# Mutating a minibinder against AvrB4-1

The target is the Pseudomonas type III effector AvrB4-1.

Target sequence: MGCISSKPQVMSPSSHYSSPDAEPATARTSHRRSARYGELSGPPAQTGLTYYQQSLIGVARWPDPQYNQDHLPHQMEYGRSFFDASRHAGAGIASGQVQAFSQLWALAQRWRSEAAGGDYKTFGEESERYPTYNHNPTTPLANQYAYILDRYRNRKDGEFCEDVEGVPMHEFPLRDNINGKRITLSTVVVSADPDANRYDSRYSAIRHLEAGEPFYIRHTFSADVPEVLAHVEELYNQALDASVSDSQALSILGEIHWWVANAMPDHRGSAAKTEFSVRAIAMARGMELPPMRHGKVADLEAMTTSREAFVRDYNNFFDR

Starting binder, 64 residues: MISYEELRRAIDKSPYYRLLDEENIDYNGEPTILFVFKGKGQADMEIYYNLDLEEASKKIIYDR

Structure prediction before any mutation:
């Protein structure tokens, strides 16, 4: 555990929004807030995206094509449902019906429950609202996620650690600041054991029992998630400021995407709900973002890239 | 090949997994022992031990 951290850059978003409680002054300020949100165009009346482009919205296209299902009819319908629902949420933002990021997140939850199917009722409920669920959840870097490991295989700047059993590891934490407080977010953990990548699969189960998971992302400590989401509320308000250009708004959307992905508020569905939210905010401004380009998985990029680098590249995530 | 005794010894010694259940099953027509584990600070796991081939395969149960 005791690896030495690197110094983060000092980053401070605009603070022209105060952060009182989660209760907006809806009754008294609805007239004033209607004027504020009434300056956003909302979604275009006619979409500029083709039917095919709509079918790709929110659909993961992994670098390894064996994991891609974007050609299947039910995935294409999911994409169009994603597009339609995020567009509708964007209209609600522009009209003033959705006033906080927490309300948008709840709409994303509802859409996920109604459109995606499955046992959505248990999906992410406790981790989203009560971050006492697991101190640091983990995601193995296997299967569709395995391409991430190639980025870390030859890196020499990791923090060397041993786990409690003496297994050597290299850790690559993402750290940043919120209001001057340093916070550790996602950490890529890579076994330093030279046998971790043995291709002889007959012994992989024995080694796994002896050494544990060799390659994984350790997610943000659950108790820190509410502070990250409070910061996202500030960014949400900034992204919807009508005086902000669309180029600047896209940078703020990249910030929102990065912070929410690293927070991982739900164990299941955080990636979808994050992209839904970003696309809804864009729609409220009249911005129709194209599908993510093939091989670009935005939440994994956020968890493995510094905030500054991610935001700088964010416009390039979208397939023109 | 991995003998049952070799696998069982690794299970008993593992500091990363706690065995929850051990069950004989028919897996795709082959006699198999299913081991079910709780992960200690990591994802849960299942091991399918093929009794005829003396081979083990693992399945990691993703939280994400």
């Amino acid at each position: 555990m005791g690896c030495i951290s690197s110094k983060p850059q000092v980053m401070s978003p605009s603070s022209h929004y105060s952060s009182p409680d989660a209760e907006p002054a809806t009754a008294r300020t609805s007239h004033r807030r209607s004027a504020r949100y009434g300056e956003l165009s909302g979604p275009p009346a006619q979409t500029g995206l083709t039917y095919y482009q709509q079918s790709l919205i929110g659909v993961a296209r992994w670098p390894d094509p064996q994991y891609n299902q974007d050609h299947l009819p039910h995935q294409m319908e999911y994409g169009r449902s994603f597009f339609d629902a995020s567009r509708h949420a964007g209209a609600g933002i522009a009209s003033g019906q959705v006033q906080a990021f927490s309300q948008l997140w709840a709409l994303a939850q509802r859409w996920r429950s109604e459109a995606a199917g499955g046992d959505y009722k248990t999906f992410g409920e406790e981790s989203e609202r009560y971050p006492t669920y697991n101190h640091n959840p983990t995601t193995p870097l296997a299967n569709q996620y395995a391409y991430i490991l190639d980025r870390y295989r030859n890196r020499k700047d990791g923090e060397f650690c041993e786990d409690v059993e003496g297994v050597p590891m290299h850790e690559f934490p993402l750290r940043d600041n919120i209001n001057g407080k340093r916070i550790t977010l996602s950490t890529v953990v890579v076994s330093a054991d030279p046998d971790a990548n043995r291709y002889d699969s007959r012994y992989s189960a024995i080694r796994h029992l002896e050494a544990g998971e060799p390659f994984y992302i350790r997610h943000t400590f659950s108790a820190d998630v509410p502070e990250v989401l409070a910061h996202v509320e500030e960014l949400y308000n900034q992204a919807l400021d009508a005086s902000v250009s669309d180029s600047q708004a896209l940078s703020i959307l990249g910030e929102i995407h990065w912070w929410v992905a690293n927070a991982m508020p739900d164990h299941r569905g955080s990636a979808a709900k994050t992209e839904f939210s970003v696309r809804a905010i864009a729609m409220a401004r009249g911005m129709e973002l194209p599908p993510m380009r093939h091989g670009k998985v935005a939440d994994l990029e956020a968890m493995t890239t510094s905030r500054e680098a991610f935001v700088r590249d964010y416009n390039n995530f979208f397939d023109r | 090949m991995i003998s049952y005794e070799e696998l069982r010894r690794a299970i008993d010694k593992s500091p990363y997994y706690r065995l929850l259940d051990e069950e004989n099953i028919d897996y795709n027509g082959e006699p198999t022992i299913l081991f079910v584990f709780k992960g200690k600070g990591q994802a849960d796991m299942e091991i399918y031990y093929n009794l005829d081939l003396e081979e083990a395969s693992k399945k990691i149960i993703y939280d994400r």

All structures and binding outcomes here are computed predictions, not experimental measurements.

1. Does mutating the binder's loop residue Gln42 to Arg strengthen its hold on the target? No, predicted binding gets much weaker. Gln42 hydrogen-bonds to the backbone of target Glu213, whereas the longer, charged Arg bonds to target Thr138. The binder shifts and its Tyr16 loses a hydrogen bond to target Asp163, losses that new salt bridges elsewhere apparently cannot repay. The starting binder remains the parent sequence.

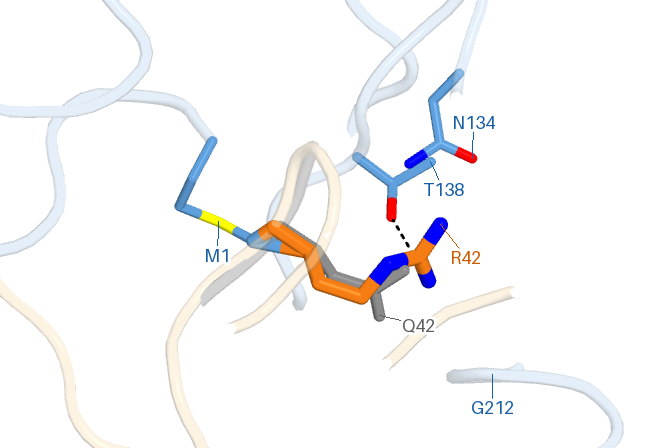
Gln42 to Arg near target Thr138 and Gly212, with the old binder laid onto the new pose, the old side chain gray, the new one orange and target residues blue. The close-ups each come from a single predicted structure, whose polar contacts are dashed; some don't hold up in repeat predictions, and the text doesn't count them.

2. Is Tyr16 to His, in a binder loop, affinity-enhancing, affinity-reducing or neutral? Affinity-reducing, by prediction. Tyr16 hydrogen-bonds to target Asp163 and lies against Asp163, Glu165, Glu210, Ala211 and Gly212. His bonds to the backbone of target Glu210 and Ala211 but loses Asp163 and Glu165, probably because it is too short to span the patch.

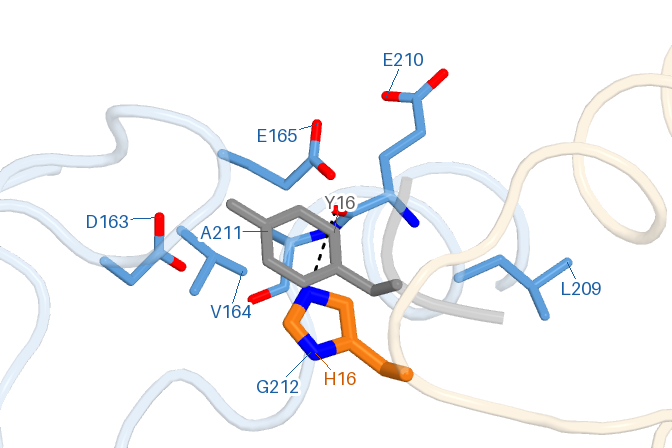
Tyr16 to His, with target Asp163, Glu165, Glu210 and Ala211.

3. How does Tyr16 to Ser look for binding? Very poor: predicted binding deteriorates sharply, and no reliable pose emerges. Ser keeps a hydroxyl but lacks the ring, which suggests that this site needs Tyr's reach and broad surface as well as a polar tip.

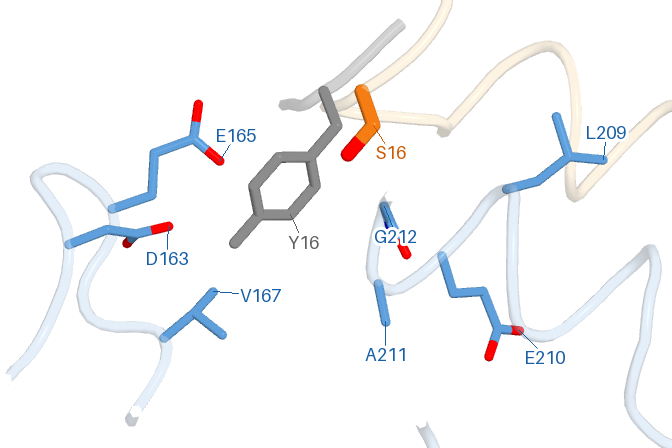
Tyr16 to Ser, with target Asp163, Glu165 and Ala211.

4. Does Met1 to Ala, at the binder's N-terminus, enhance affinity, reduce it or leave it alone? Predicted affinity is about the same. Met1 only grazes target Arg202 and Tyr203, and Ala makes no lasting contact, so there seems little to lose. The parent sequence keeps Met1.

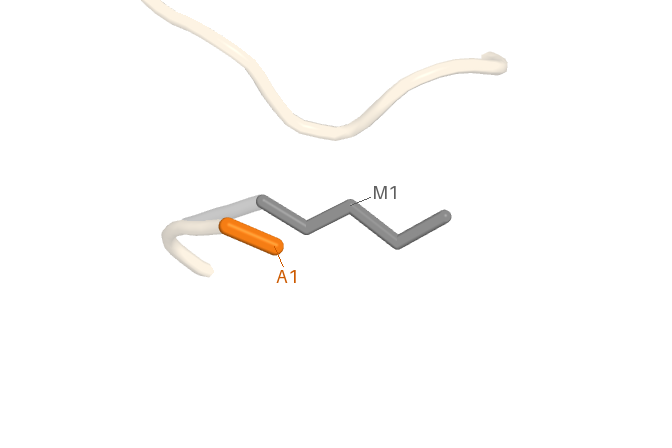
Met1 to Ala, with no target residue close enough to be drawn.

5. Which way does affinity move with Lys58 to Tyr, in the binder's fourth strand? Downward, in the prediction. Lys58 rests against Ala205 and His208 on a target helix. Tyr keeps both and adds target Ser204, so the contacts do not explain the decline.

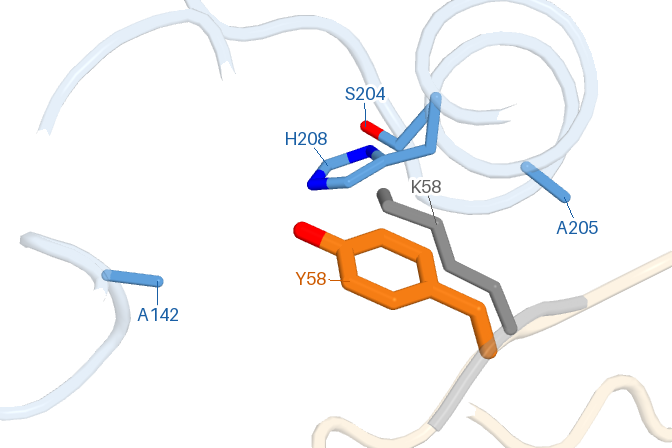
Lys58 to Tyr, with target Ser204, Ala205 and His208.

6. Does Ile60 to Met, on the same strand, tighten the binder's grip? Yes, predicted binding strengthens. Both side chains touch target Pro140 and His208, but unbranched, flexible Met may fit between them more easily. Binder Ala43 gains a backbone hydrogen bond to target Thr138, and binder Tyr62 and Asp63 gain contacts with target Thr139 and Pro137, although binder Lys58 leaves target Ala205. This variant becomes the parent sequence.

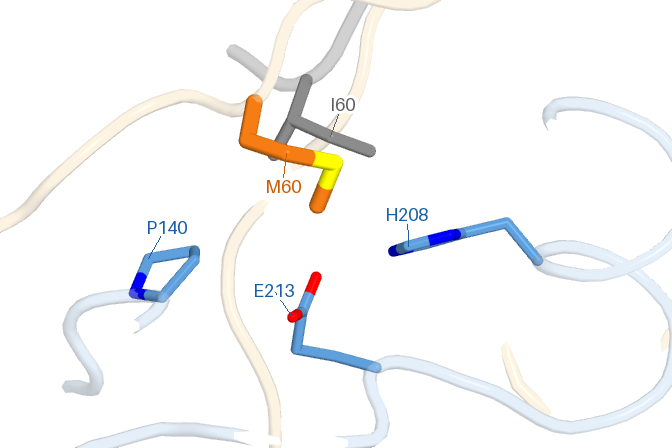
Ile60 to Met, with target Pro140 and His208.

7. How would you classify Arg64 to Gln, at the binder's C-terminus? Strongly affinity-reducing, as modelled. Arg64 forms a salt bridge with target Asp299, lies against Tyr145 and Leu300, and makes backbone hydrogen bonds with His267 and Arg268. The shorter, neutral Gln merely brushes those last two. The pose shifts and binder Ala43 and Met60 leave target Pro140, suggesting that Arg anchors this end of the interface.

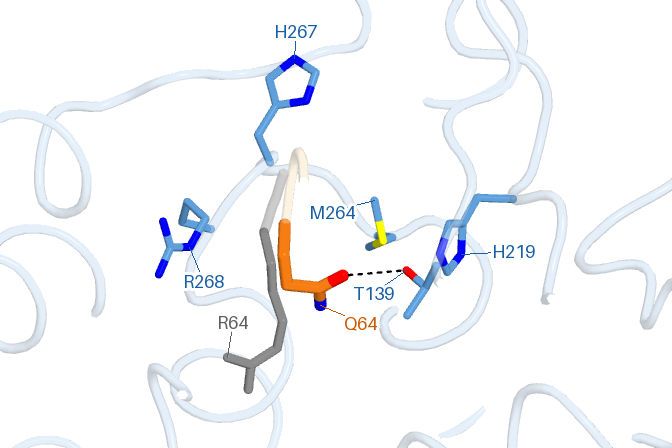
Arg64 to Gln near target His267 and Arg268, with the old binder laid onto the new pose.

8. What is the outlook for Asp44 to Gln, in a binder loop? Very poor, with far weaker predicted binding. Neither residue holds a steady target contact, yet the pose moves and binder Gln42 loses target Gly212 and Glu213. Asp44 may help shape the loop that presents Gln42.

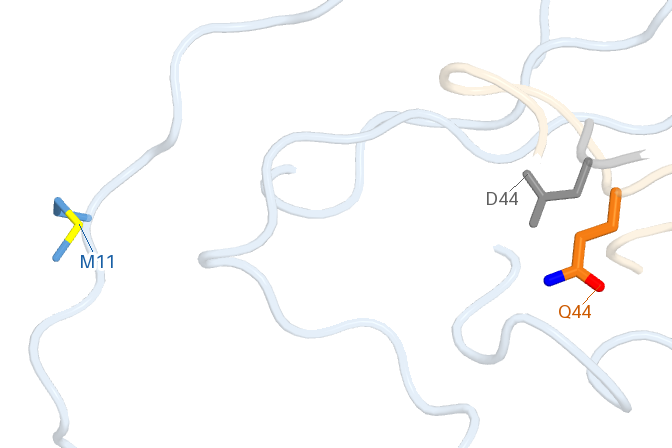
Asp44 to Gln, with target Met11.

9. Which category fits Leu7 to Val, in the binder's first helix: enhancing, reducing or neutral? It reduces predicted affinity. Leu7 only skims target Ile206 and Leu209, while Val settles against Ile206. Farther away, however, binder Met60 and Tyr62 lose target Pro140 and Thr139, respectively. Val is smaller and less suited to helices, so it may disturb the binder's own packing.

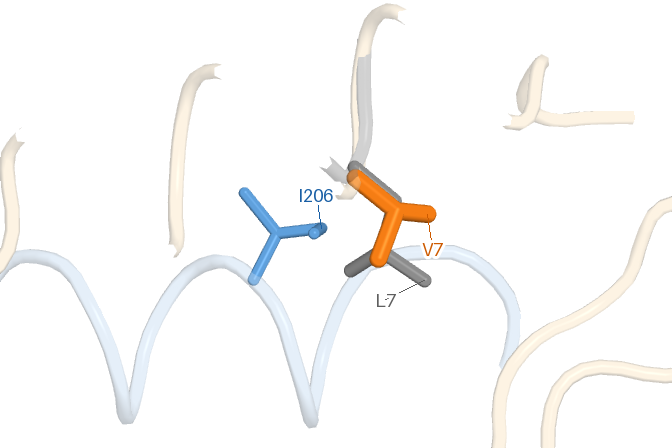
Leu7 to Val beside target Ile206, with the old binder laid onto the new pose.

10. In which direction does Asn28 to Thr, in a binder loop, send affinity? Predicted affinity goes down. Neither side chain steadily touches the target. Binder Arg64 loses its backbone hydrogen bond to target Arg268, but the contacts do not show why.

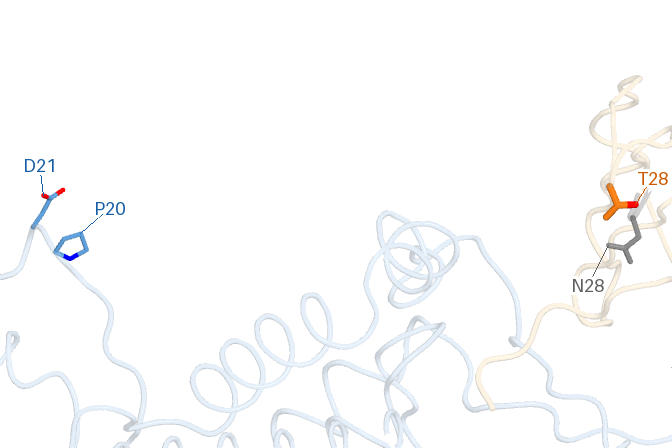
Asn28 to Thr, with target Pro20 and Asp21.

11. Does Gln42 to Ser improve the binder's hold? No, binding is predicted to weaken. In the parent sequence, Gln42 sits against target Gly212 and Glu213 and hydrogen-bonds to the latter's backbone. Ser scarcely reaches target Thr138 and Glu213. Together with the Arg variant, this suggests that Gln has the length to make this bond without displacing the binder.

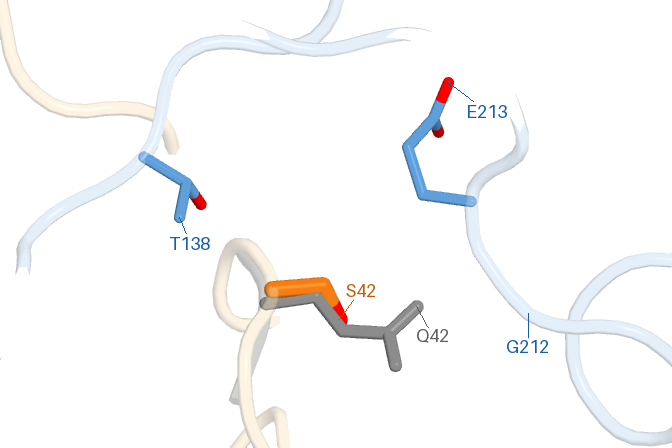
Gln42 to Ser, with target Thr138, Gly212 and Glu213.

12. Now that the parent sequence carries Met60, is Tyr16 to His enhancing, reducing or neutral? It greatly reduces predicted affinity. His again gives up target Asp163 and Glu165 while bonding to the backbone of Glu210 and Ala211. This time the pose also shifts, and binder Asp63 and Arg64 lose contacts with target Pro137 and Arg268, respectively.

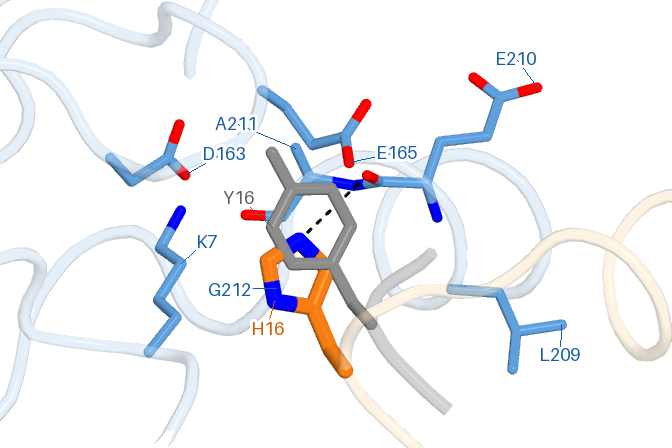
Tyr16 to His, with target Asp163, Glu165, Glu210 and Gly212.

13. How does Arg64 to Met look? Poor: modelled binding deteriorates. Met keeps target Tyr145 and Leu300 and adds Thr139, His219 and Met303, but the salt bridge to Asp299 and the backbone hydrogen bonds disappear. Since Met costs less than Gln, a long nonpolar chain seems to do part of Arg's job, with the charge probably supplying more.

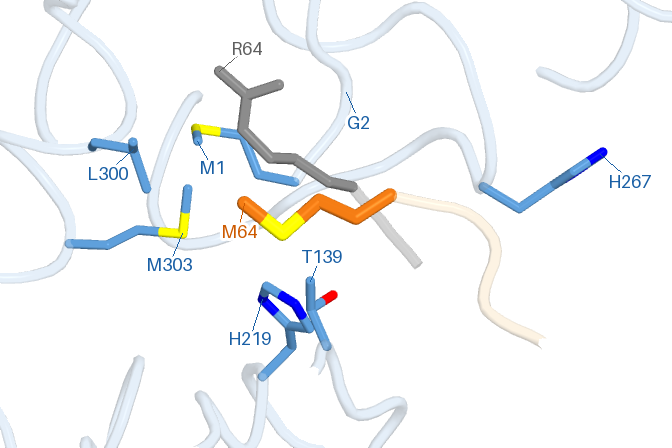
Arg64 to Met, with target Thr139, His219, Leu300 and Met303.

14. Would you categorise Lys59 to Asp, in the binder's fourth strand, as enhancing, reducing or neutral? Reducing, according to the prediction. Neither residue maintains a target contact. Binder Tyr16 gains target Val164, but binder Arg64 loses its links to target Arg268 and Leu300. The charge reversal, or Asp's poor fit to strands, may unsettle the segment leading to the C-terminus.

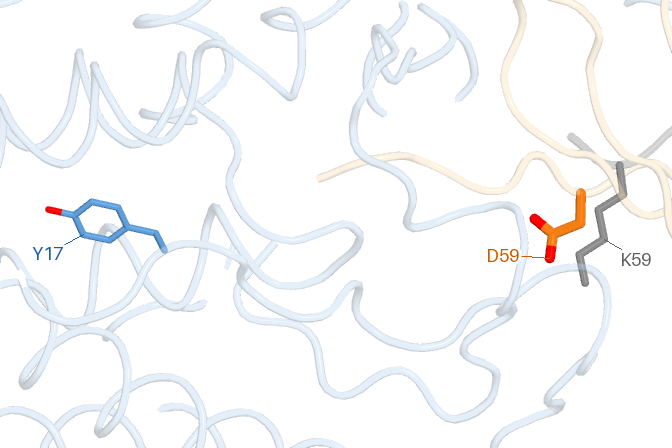
Lys59 to Asp, with target Tyr17.

15. Where does affinity go with Ile2 to Val, near the binder's N-terminus? Downward, as computed. Ile2 touches target Tyr203 and Ile206, whereas Val, one carbon smaller, keeps only Ile206, and the pose shifts. That extra carbon appears useful for covering this hydrophobic patch.

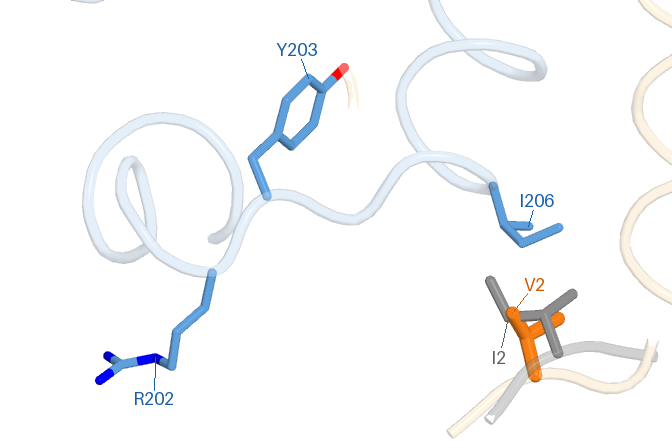
Ile2 to Val, with target Arg202, Tyr203 and Ile206.

16. Does Ala43 to Pro, in a binder loop, strengthen the hold on the target? Yes, predicted binding improves. Ala43 touches target Pro140 and makes a backbone hydrogen bond to Thr138. Pro gives up that bond but nestles against target Thr138, Pro140, Glu213 and Tyr216. The pose shifts, binder Gly41 gains a backbone hydrogen bond to target Tyr216, and binder Arg64 loses one to target Arg268. The ring plausibly fills space while stiffening the loop. This variant becomes the parent sequence.

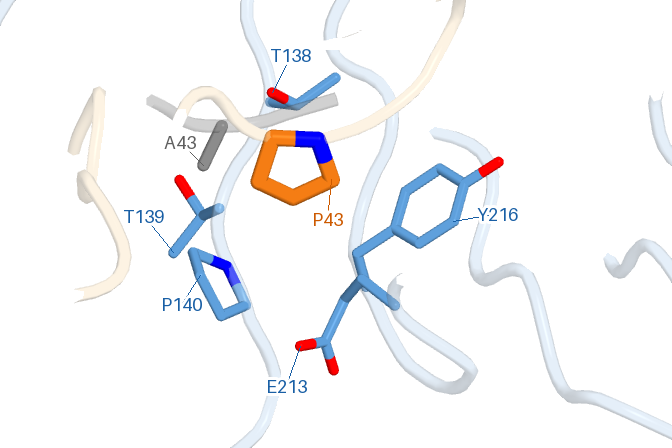
Ala43 to Pro, with target Thr138, Pro140, Glu213 and Tyr216.

17. How should Asp63 to Gly, in the binder's C-terminal loop, be classified? As strongly affinity-reducing, by prediction. Asp63 lies against target Pro137 and Thr138 and bonds to the Thr138 backbone through both its side chain and its own backbone. Gly makes only a backbone hydrogen bond to target Thr139, while binder Arg64 loses its own to Thr139 and its packing against target Asp299. Losing the side chain and adding flexibility probably loosens the tail.

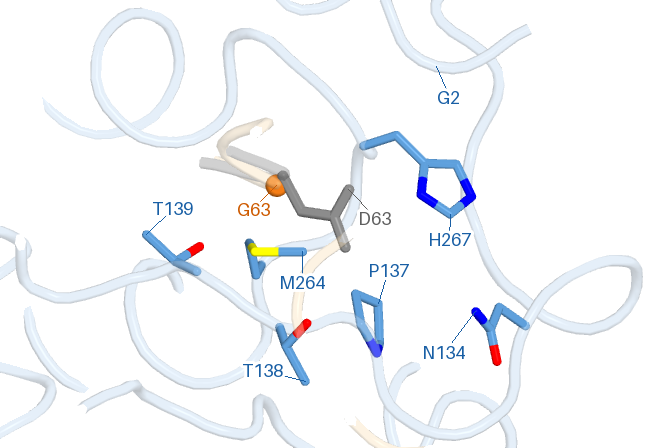
Asp63 to Gly, with target Pro137, Thr138 and Thr139.

The best design carries Ile60 to Met and Ala43 to Pro. It is predicted to bind far better than the starting binder, with a confidently modelled interface.

Final binder: MISYEELRRAIDKSPYYRLLDEENIDYNGEPTILFVFKGKGQPDMEIYYNLDLEEASKKMIYDR

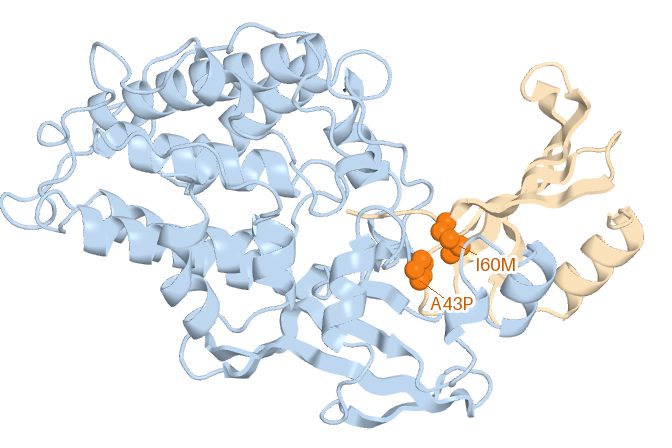
The whole final complex, with the target pale blue, the binder pale orange and the side chains that differ from the start as orange spheres.

The predictions favor a binder that covers the target helix from Ala205 to Leu209 with nonpolar and aromatic side chains. Binder Ile2, Ala10, Ile11, Tyr17, Phe37, Met45 and Ile47 do this, though only Ile2 is tested. They also favor flexible Met60 between target Pro140 and His208, and rigid Pro43 against target Thr138, Pro140 and Tyr216.

Around this core, the preferred polar side chains have a particular reach: binder Tyr16 for target Asp163, Gln42 for the target Glu213 backbone, Asp63 for the target Thr138 backbone, and positively charged Arg64 for target Asp299. The predictions argue against shortening these residues or Ile2 and Leu7, removing the charge at 64, or placing Arg at 42 or Tyr at 58. Binder Asn28, Asp44 and Lys59 also call for caution: they make no steady target contact, yet the mutation tried at each lowers predicted affinity.